# A minibinder for the ATP-grasp domain-containing protein of [Ruminococcus] lactaris

Target sequence: GTKNPLKNKEKRLDYIGRGFIIYDELVDIRPYRGDYHYHFDAEVVDQIVEAFRTIRERPMGGSLDFAVIEKNGKLQTVFLEMNDGYSLGSYGLVPIQYAKLVSARWSQLLNRTDEFDFRKMR

Starting binder: MSKRERKKRKYFRIVLKQVKKINKKLGIDADEEALESILESLMEELSVEEAEEKAKEMVRFAKRMLSN

Backbone model:
Amino acid sequence: GTKNPLKNKEKRLDYIGRGFIIYDELVDIRPYRGDYHYHFDAEVVDQIVEAFRTIRERPMGGSLDFAVIEKNGKLQTVFLEMNDGYSLGSYGLVPIQYAKLVSARWSQLLNRTDEFDFRKMR
Amino acid sequence: MSKRERKKRKYFRIVLKQVKKINKKLGIDADEEALESILESLMEELSVEEAEEKAKEMVRFAKRMLSN
Repeated sequence: GTKNPLKNKEKRLDYIGRGFIIYDELVDIRPYRGDYHYHFDAEVVDQIVEAFRTIRERPMGGSLDFAVIEKNGKLQTVFLEMNDGYSLGSYGLVPIQYAKLVSARWSQLLNRTDEFDFRKMR
Repeated sequence: MSKRERKKRKYFRIVLKQVKKINKKLGIDADEEALESILESLMEELSVEEAEEKAKEMVRFAKRMLSN
């Protein structure tokens, strides 16, 4: 669709979201900036998450942030940044999930048993 | 331009470089002008100290991602 014509070239309001990772699971994507008319391409998100899973030293709590941008008249979903979970903004992630994320990362950093490890409570 | 502003701009360029490399590794042909615009806007809200930490974090992450 057409972008808001009132925006000027220097103030691009693309769509940005934070994908929260706990161990190997993308547990939620929370938009935190941009045009609500956009949505993330699930296949691209899955591709990025899968690539993240191949990293042996990856943080067990953190986020992968995505953006939707326009290129050659088409929308594309791209990787924007990775954030470590020891000091991560929640952007509306429900409190129990946020606690699990922080617990996973700090347990990893401190080499301690993660009492909130949902994988062990199955 | 102040010394702090020069440092913050340097950290921004470091972060942008890492983001470009990662998208390229993933096979995503991202619009680099758009990436730069978004990252500049996000990092403008950071202090120089916060920008330094972001740059260090992104360098470490990119190193791990690209070594696979």

All structures and outcomes described here are model predictions, and none was measured experimentally.

## The middle of helix 2

The first variant combined I38M and S41P in the binder's second helix. I38 had packed against target D14, I16 and L80, while S41 hydrogen-bonded to target R33. Applied to the starting design, our initial template, the pair yielded a looser predicted binder. M38 traded target L80 for I69, and P41 only grazed R33. Proline lacks serine's hydroxyl and tends to distort helices, so it may have contributed, although either replacement could have been responsible.

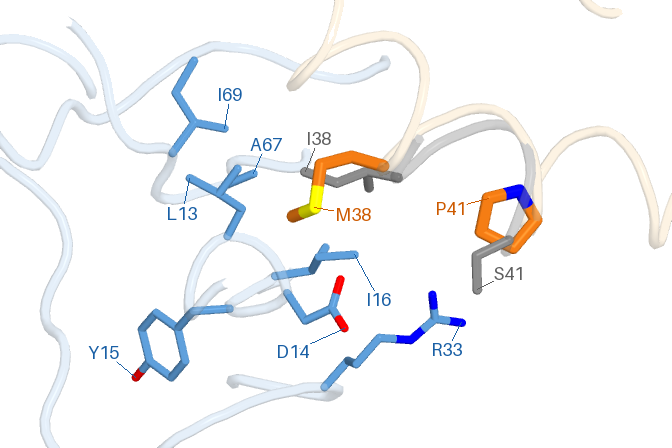
I38M and S41P near target D14, I16, R33 and I69, with old side chains in gray, new ones in orange and target residues in blue. The close-ups each come from a single predicted structure, whose polar contacts are dashed; the text goes by what most predictions agree on, which may be fewer bonds.

## Helix 3 and its neighbours

Next came V19I in helix 1, where valine rested on target L80, and R64K in helix 3, where arginine lay against target I55. With these applied, predicted binding stayed flat, and the template was retained. Both contacts survived, and K64 added a salt bridge to target E57. An exposed ion pair often gains little over its interactions with water, which may explain the lack of benefit.

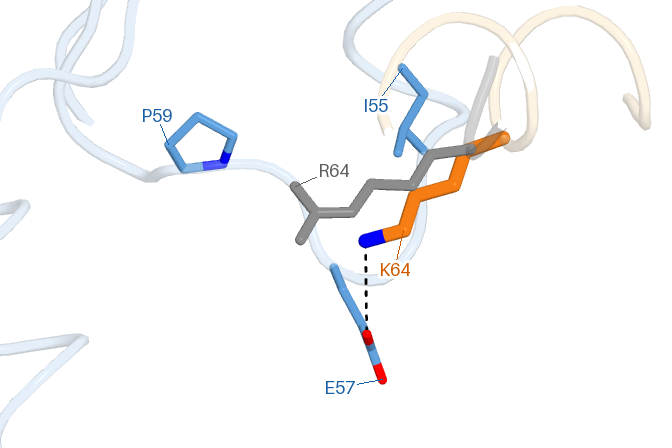
R64K beside target I55 and E57.

E33D shortened a binder side chain that only brushed target R12, and F61Y added a hydroxyl to a ring nestled among target F52, I55, F79 and M82. With both in place, modelled binding was about the same as for the template, so neither was kept. D33 had no steady partner. Y61 held on to target I55 and M82 and met P59 in place of the phenylalanines, suggesting that the patch could accommodate a shifted ring.

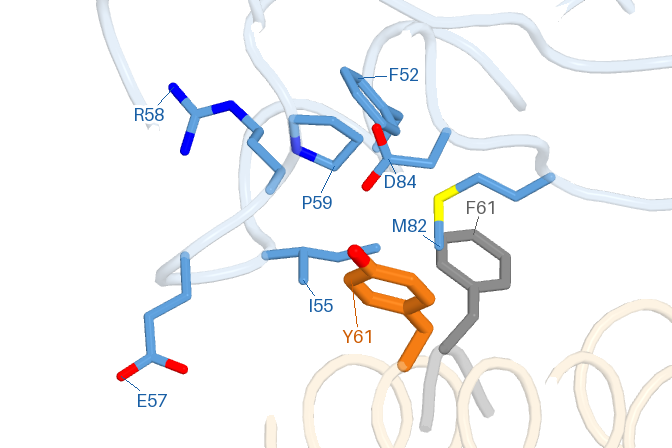
F61Y among target F52, I55, P59 and M82.

K54V and N68M replaced two polar binder residues. K54 had formed a salt bridge with target E81 and a hydrogen bond with N83, while the terminal N68 hydrogen-bonded to target T54. The combination was a large downgrade to predicted binding. V54 scarcely reached E81, and M68 merely leaned on T54. Neither greasy side chain could supply the lost polar interactions, which was the likely cost.

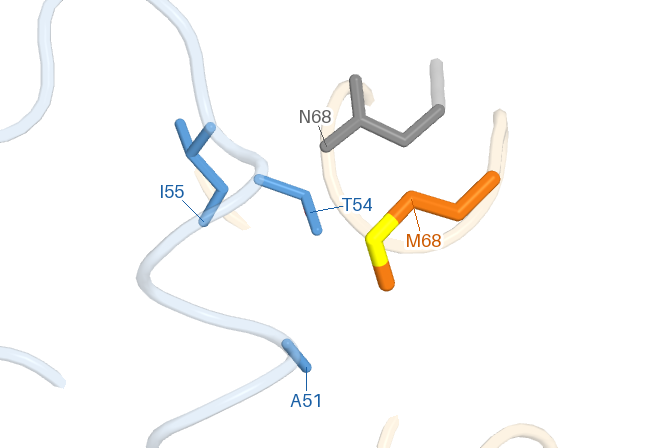
N68M next to target A51, T54 and I55.

I38V trimmed the binder residue lying on target D14, I16 and L80, and M65L altered the one against target A51 and I55. Together they yielded a tighter predicted binder, which became the template. Both new residues kept their predecessors' partners, so the contacts alone did not explain the gain. Valine may have fitted more comfortably, or leucine may have lost less flexibility on binding than methionine.

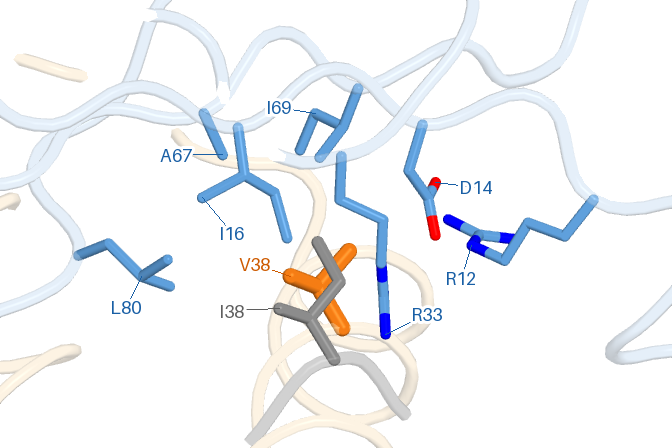
I38V facing target D14, I16 and L80.

## Either side of the first loop

L26E and A34D introduced acids at the end of helix 1 and early in helix 2. L26 had made a backbone hydrogen bond with target Q47, and A34 packed on target I69. Predicted binding went down, and the pair was dropped. E26 gained a further hydrogen bond to Q47 and contact with target I48, while D34 stayed against I69. Both carboxylates thus sat beside hydrophobic side chains, where shedding water probably cost more than the new bond repaid.

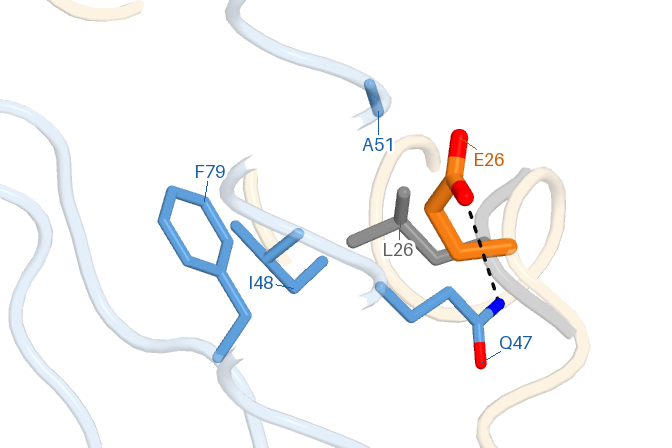
L26E near target Q47 and I48.

A34H enlarged that same binder alanine on target I69, and N68S shortened the residue hydrogen-bonded to target T54. With these in place, modelled binding was stronger, and the variant became the template. H34 packed against target R12, I69 and E70 and hydrogen-bonded to the backbone of L13 and E70, while binder D31 gained a salt bridge to R12. S68 still bonded to T54, though no longer to its backbone. Histidine looked the likelier contributor, since its ring can both fill space and bridge polar groups.

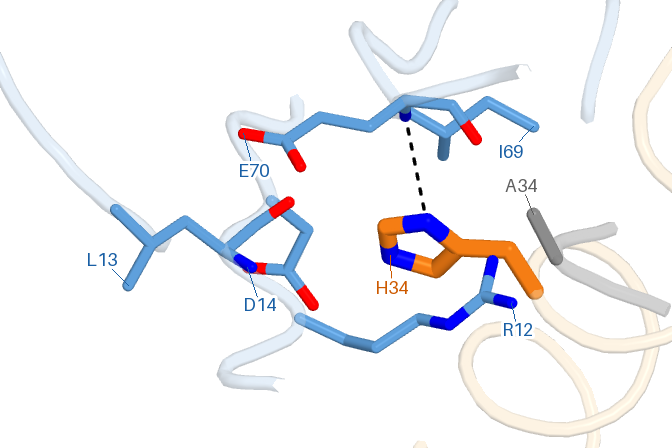
A34H among target R12, L13, I69 and E70.

## The edges of the interface

L66I changed a binder residue without a steady target partner, and S68N restored asparagine where serine bonded to target T54. This was a neutral pair for predicted binding and was not adopted. I66 stayed clear of the target, and N68 only skimmed T54 and I55. The terminal hydrogen bond therefore seemed dispensable, as did the salt bridge from binder D31 to target R12, which also disappeared.

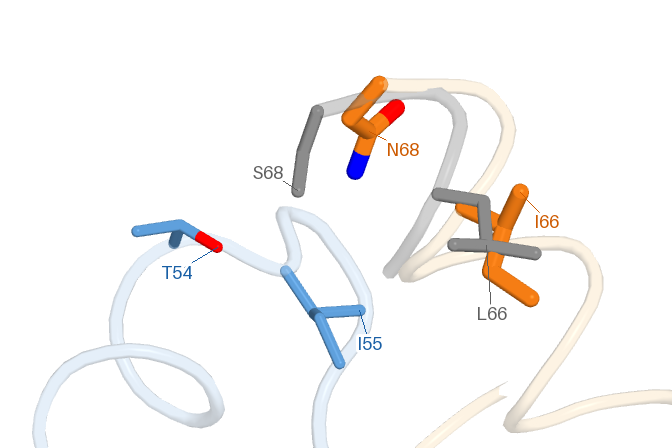
S68N and L66I, with target T54 and I55.

E33Y and E57T removed two binder acids, the first just touching target R12 and the second grazing target M82 and D84. The result was predicted to be equivalent to the template, which stayed. Y33 found no lasting partner, and T57 settled against M82. Both positions appeared too peripheral to matter much.

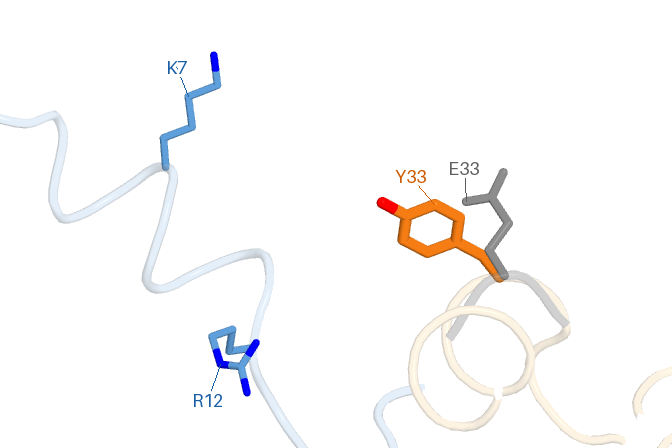
E33Y near target K7 and R12.

L26R was then paired with E33D, replacing the binder leucine whose backbone bonded to target Q47 and the glutamate near target R12. Predicted binding fell sharply. R26 lay against target Q47 and I48 without the backbone hydrogen bond, and D33 made no steady contact. Because E33D had been tolerated earlier, suspicion fell on the arginine, a long, charged residue beside a largely hydrophobic surface.

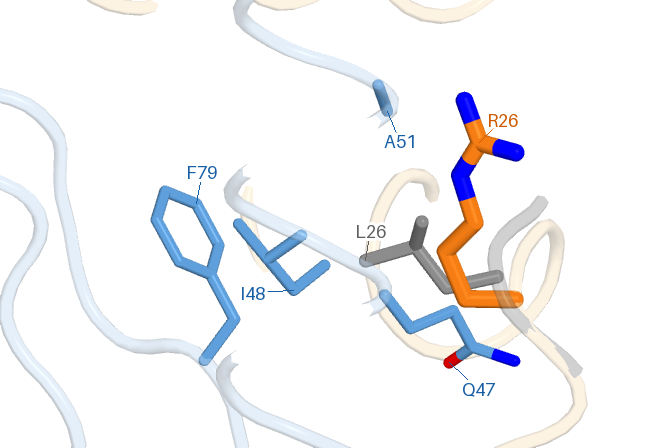
L26R against target Q47 and I48.

## The loop at position 30 and the face of helix 3

A30K lengthened the binder alanine resting on target V78, and F61Y again changed the ring among target F52, I55, F79 and M82. With both present, predicted binding was far weaker than for the template. The binder could not be placed reliably, so no new contacts could be read. F61Y had been tolerated in an earlier background, which pointed to lysine as a poor fit against V78.

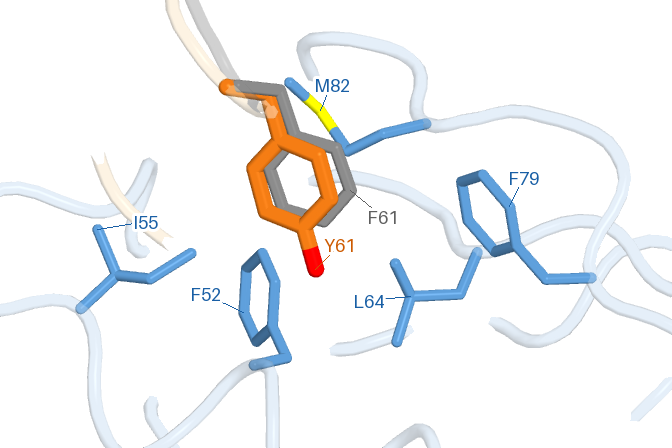
F61Y near target F52, I55, F79 and M82, with the variant superimposed on the earlier design's pose.

R64K and S68N were revisited together, at the binder residues touching target I55 and T54, respectively. They proved neutral for modelled binding and were not kept. K64 stayed on I55 and again paired with target E57, while N68 recovered its original hydrogen bonds to T54. Reversing N68S had now twice made no clear difference, supporting A34H as the source of the earlier gain.

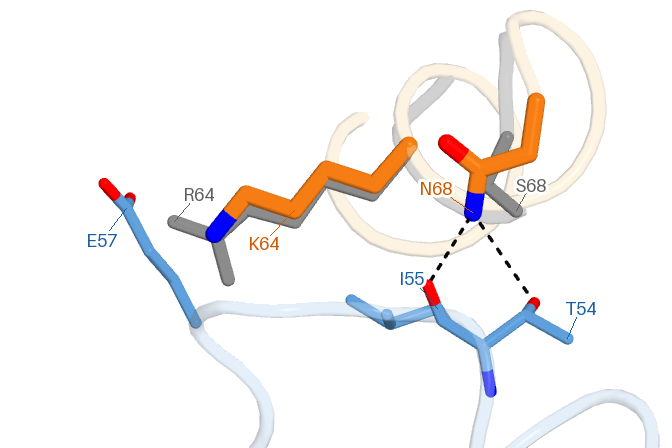
R64K and S68N beside target T54, I55 and E57.

R9Y altered a helix 1 residue with no regular target contact, while A30R replaced the binder alanine on target V78. The pair yielded a much looser predicted binder. Once more, the complex had no trustworthy arrangement. An effect of R9Y could not be excluded, but both variants with a long, basic residue at position 30 had behaved alike, suggesting little room there for bulk or charge.

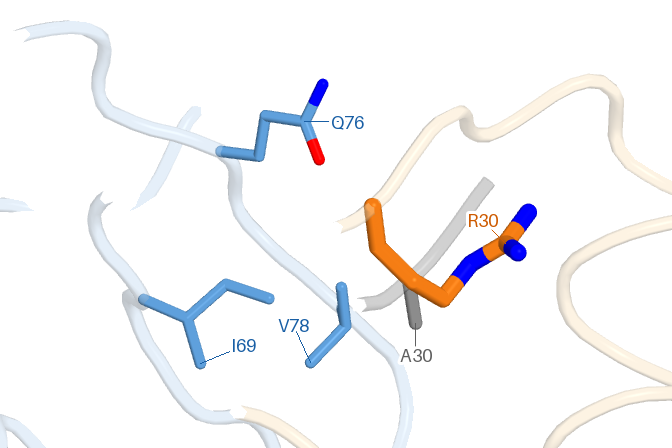
A30R near target I69, Q76 and V78.

E57D shortened the binder acid skirting target M82 and D84, and F61M replaced the ring in the hydrophobic patch around target I55. Predicted binding held level, leaving the template unchanged. D57 lost touch with the target, while M61 packed on target I55, F79 and M82 but not F52. Hydrophobic bulk apparently mattered more here than aromatic character.

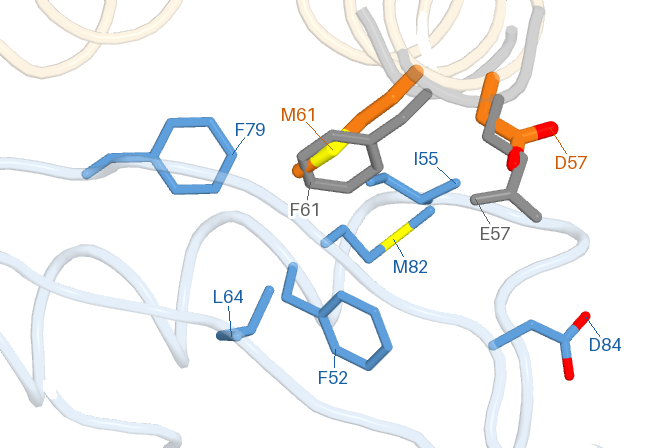
F61M and E57D, with target F52, I55, F79, M82 and D84.

## Along helix 2

H34Y and S41N replaced the binder histidine bonded to the backbone of target L13 and E70 and the serine bonded to target R33. With them in place, modelled binding was much weaker. Y34 packed on target R12, D14 and I69 and hydrogen-bonded to D14, but the backbone bonds were gone, as was the bond from position 41 to R33. Binder V38 also lost contact with target D14 and I16. The larger ring may have pushed the helix off its seat, although S41N could have shared the blame.

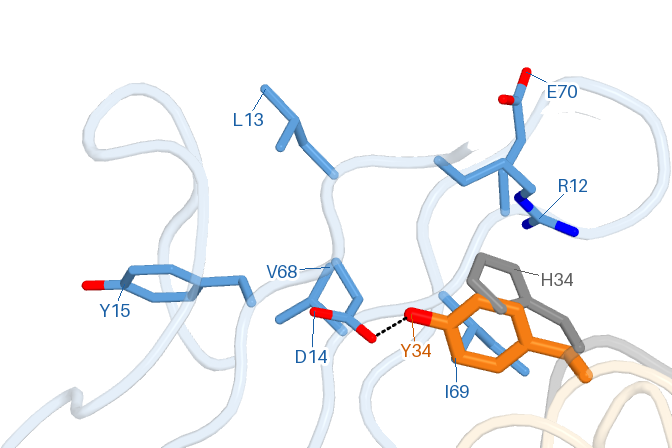
H34Y among target R12, L13, D14, I69 and E70.

V38L and L42Y enlarged binder residues a turn apart. Both had packed on target I16, with V38 also meeting D14 and L80. This was a major downgrade to predicted binding. L38 lost L80, and Y42 left I16 to pack against and hydrogen-bond with target E81. Leucine, like methionine earlier, lacks the branching close to the backbone that valine and isoleucine share, and that shape may suit position 38. Uncovering I16 at position 42 was an equally plausible cause.

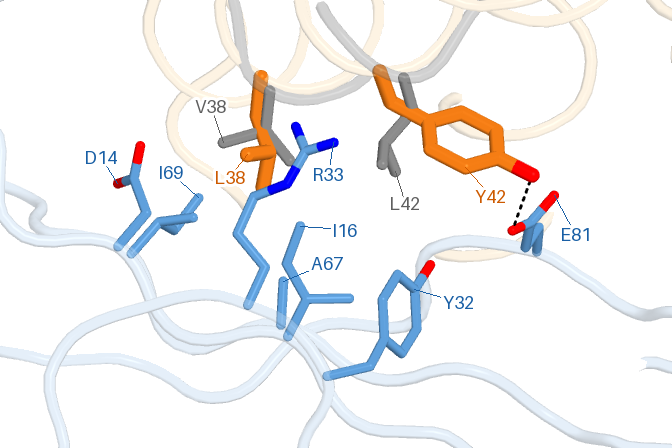
V38L and L42Y near target D14, I16 and E81.

## Where helix 1 meets the loop

L26V and I28L changed the binder leucine with its backbone bond to target Q47 and the isoleucine lying on target I48 and V78. The pair yielded a far looser predicted binder and was discarded. V26 touched I48 but lost the Q47 bond, and L28 shifted from both its partners to target V44. Since both residues remained hydrophobic, the turn probably depended on their precise shapes.

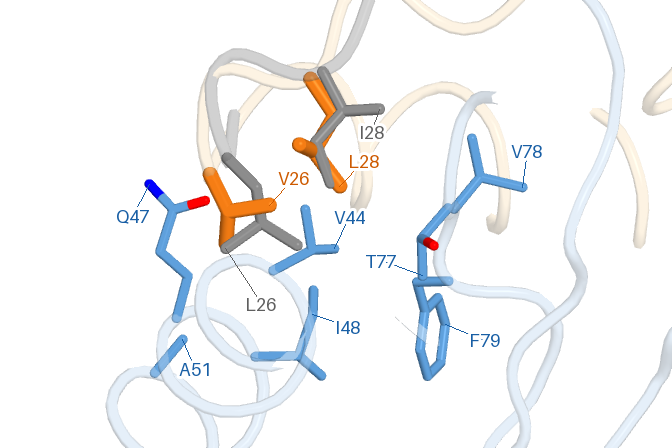
I28L and L26V among target V44, Q47, I48 and V78.

## What the target wants

The best design carried A34H, I38V, M65L and N68S. It was predicted to bind far better than the starting design, with a confidently modelled interface.

Final binder: MSKRERKKRKYFRIVLKQVKKINKKLGIDADEEHLESVLESLMEELSVEEAEEKAKEMVRFAKRLLSS

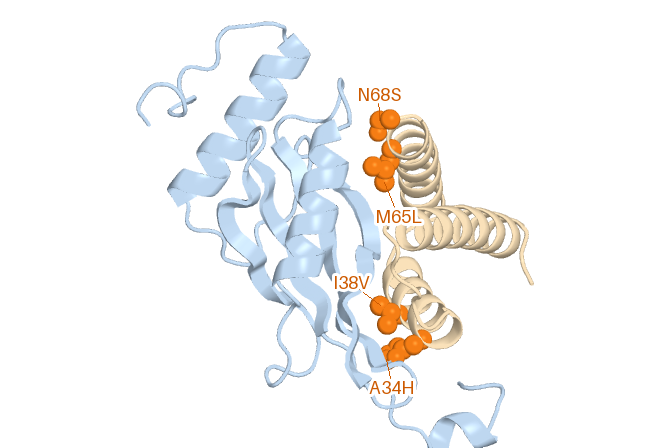
The final complex, with the target in pale blue, the binder in pale orange and side chains that differ from the start as orange spheres.

The predictions favor a closely fitted hydrophobic surface over target V78, F79 and L80, supplied by binder V19, I22, I28, A30, V38, L39 and M58. They favor a small residue at binder position 30, compact valine at 38, isoleucine at 28 and leucine at 26 and 42. Against the target helix bearing A51 and I55, they favor leucine at binder position 65 and a sizeable, mostly nonpolar residue at 61, where phenylalanine, tyrosine and methionine all served.

The favored polar anchors are binder H34, bonded to the target backbone at L13 and E70, binder K54 at target E81 and N83, and probably binder S41 at target R33. Binder N23 and D29 also bonded to target F79 and K71, respectively, but were never varied. Binder positions 33, 57, 64 and 66 tolerated the replacements tried, and 68 accepted serine or asparagine.

The predictions argue against charge at binder positions 26 and 30, aspartate or tyrosine at 34, extra bulk at 38 and 42, proline at 41 and loss of the lysine at 54. Because the replacements came in pairs, each of these preferences remains an inference.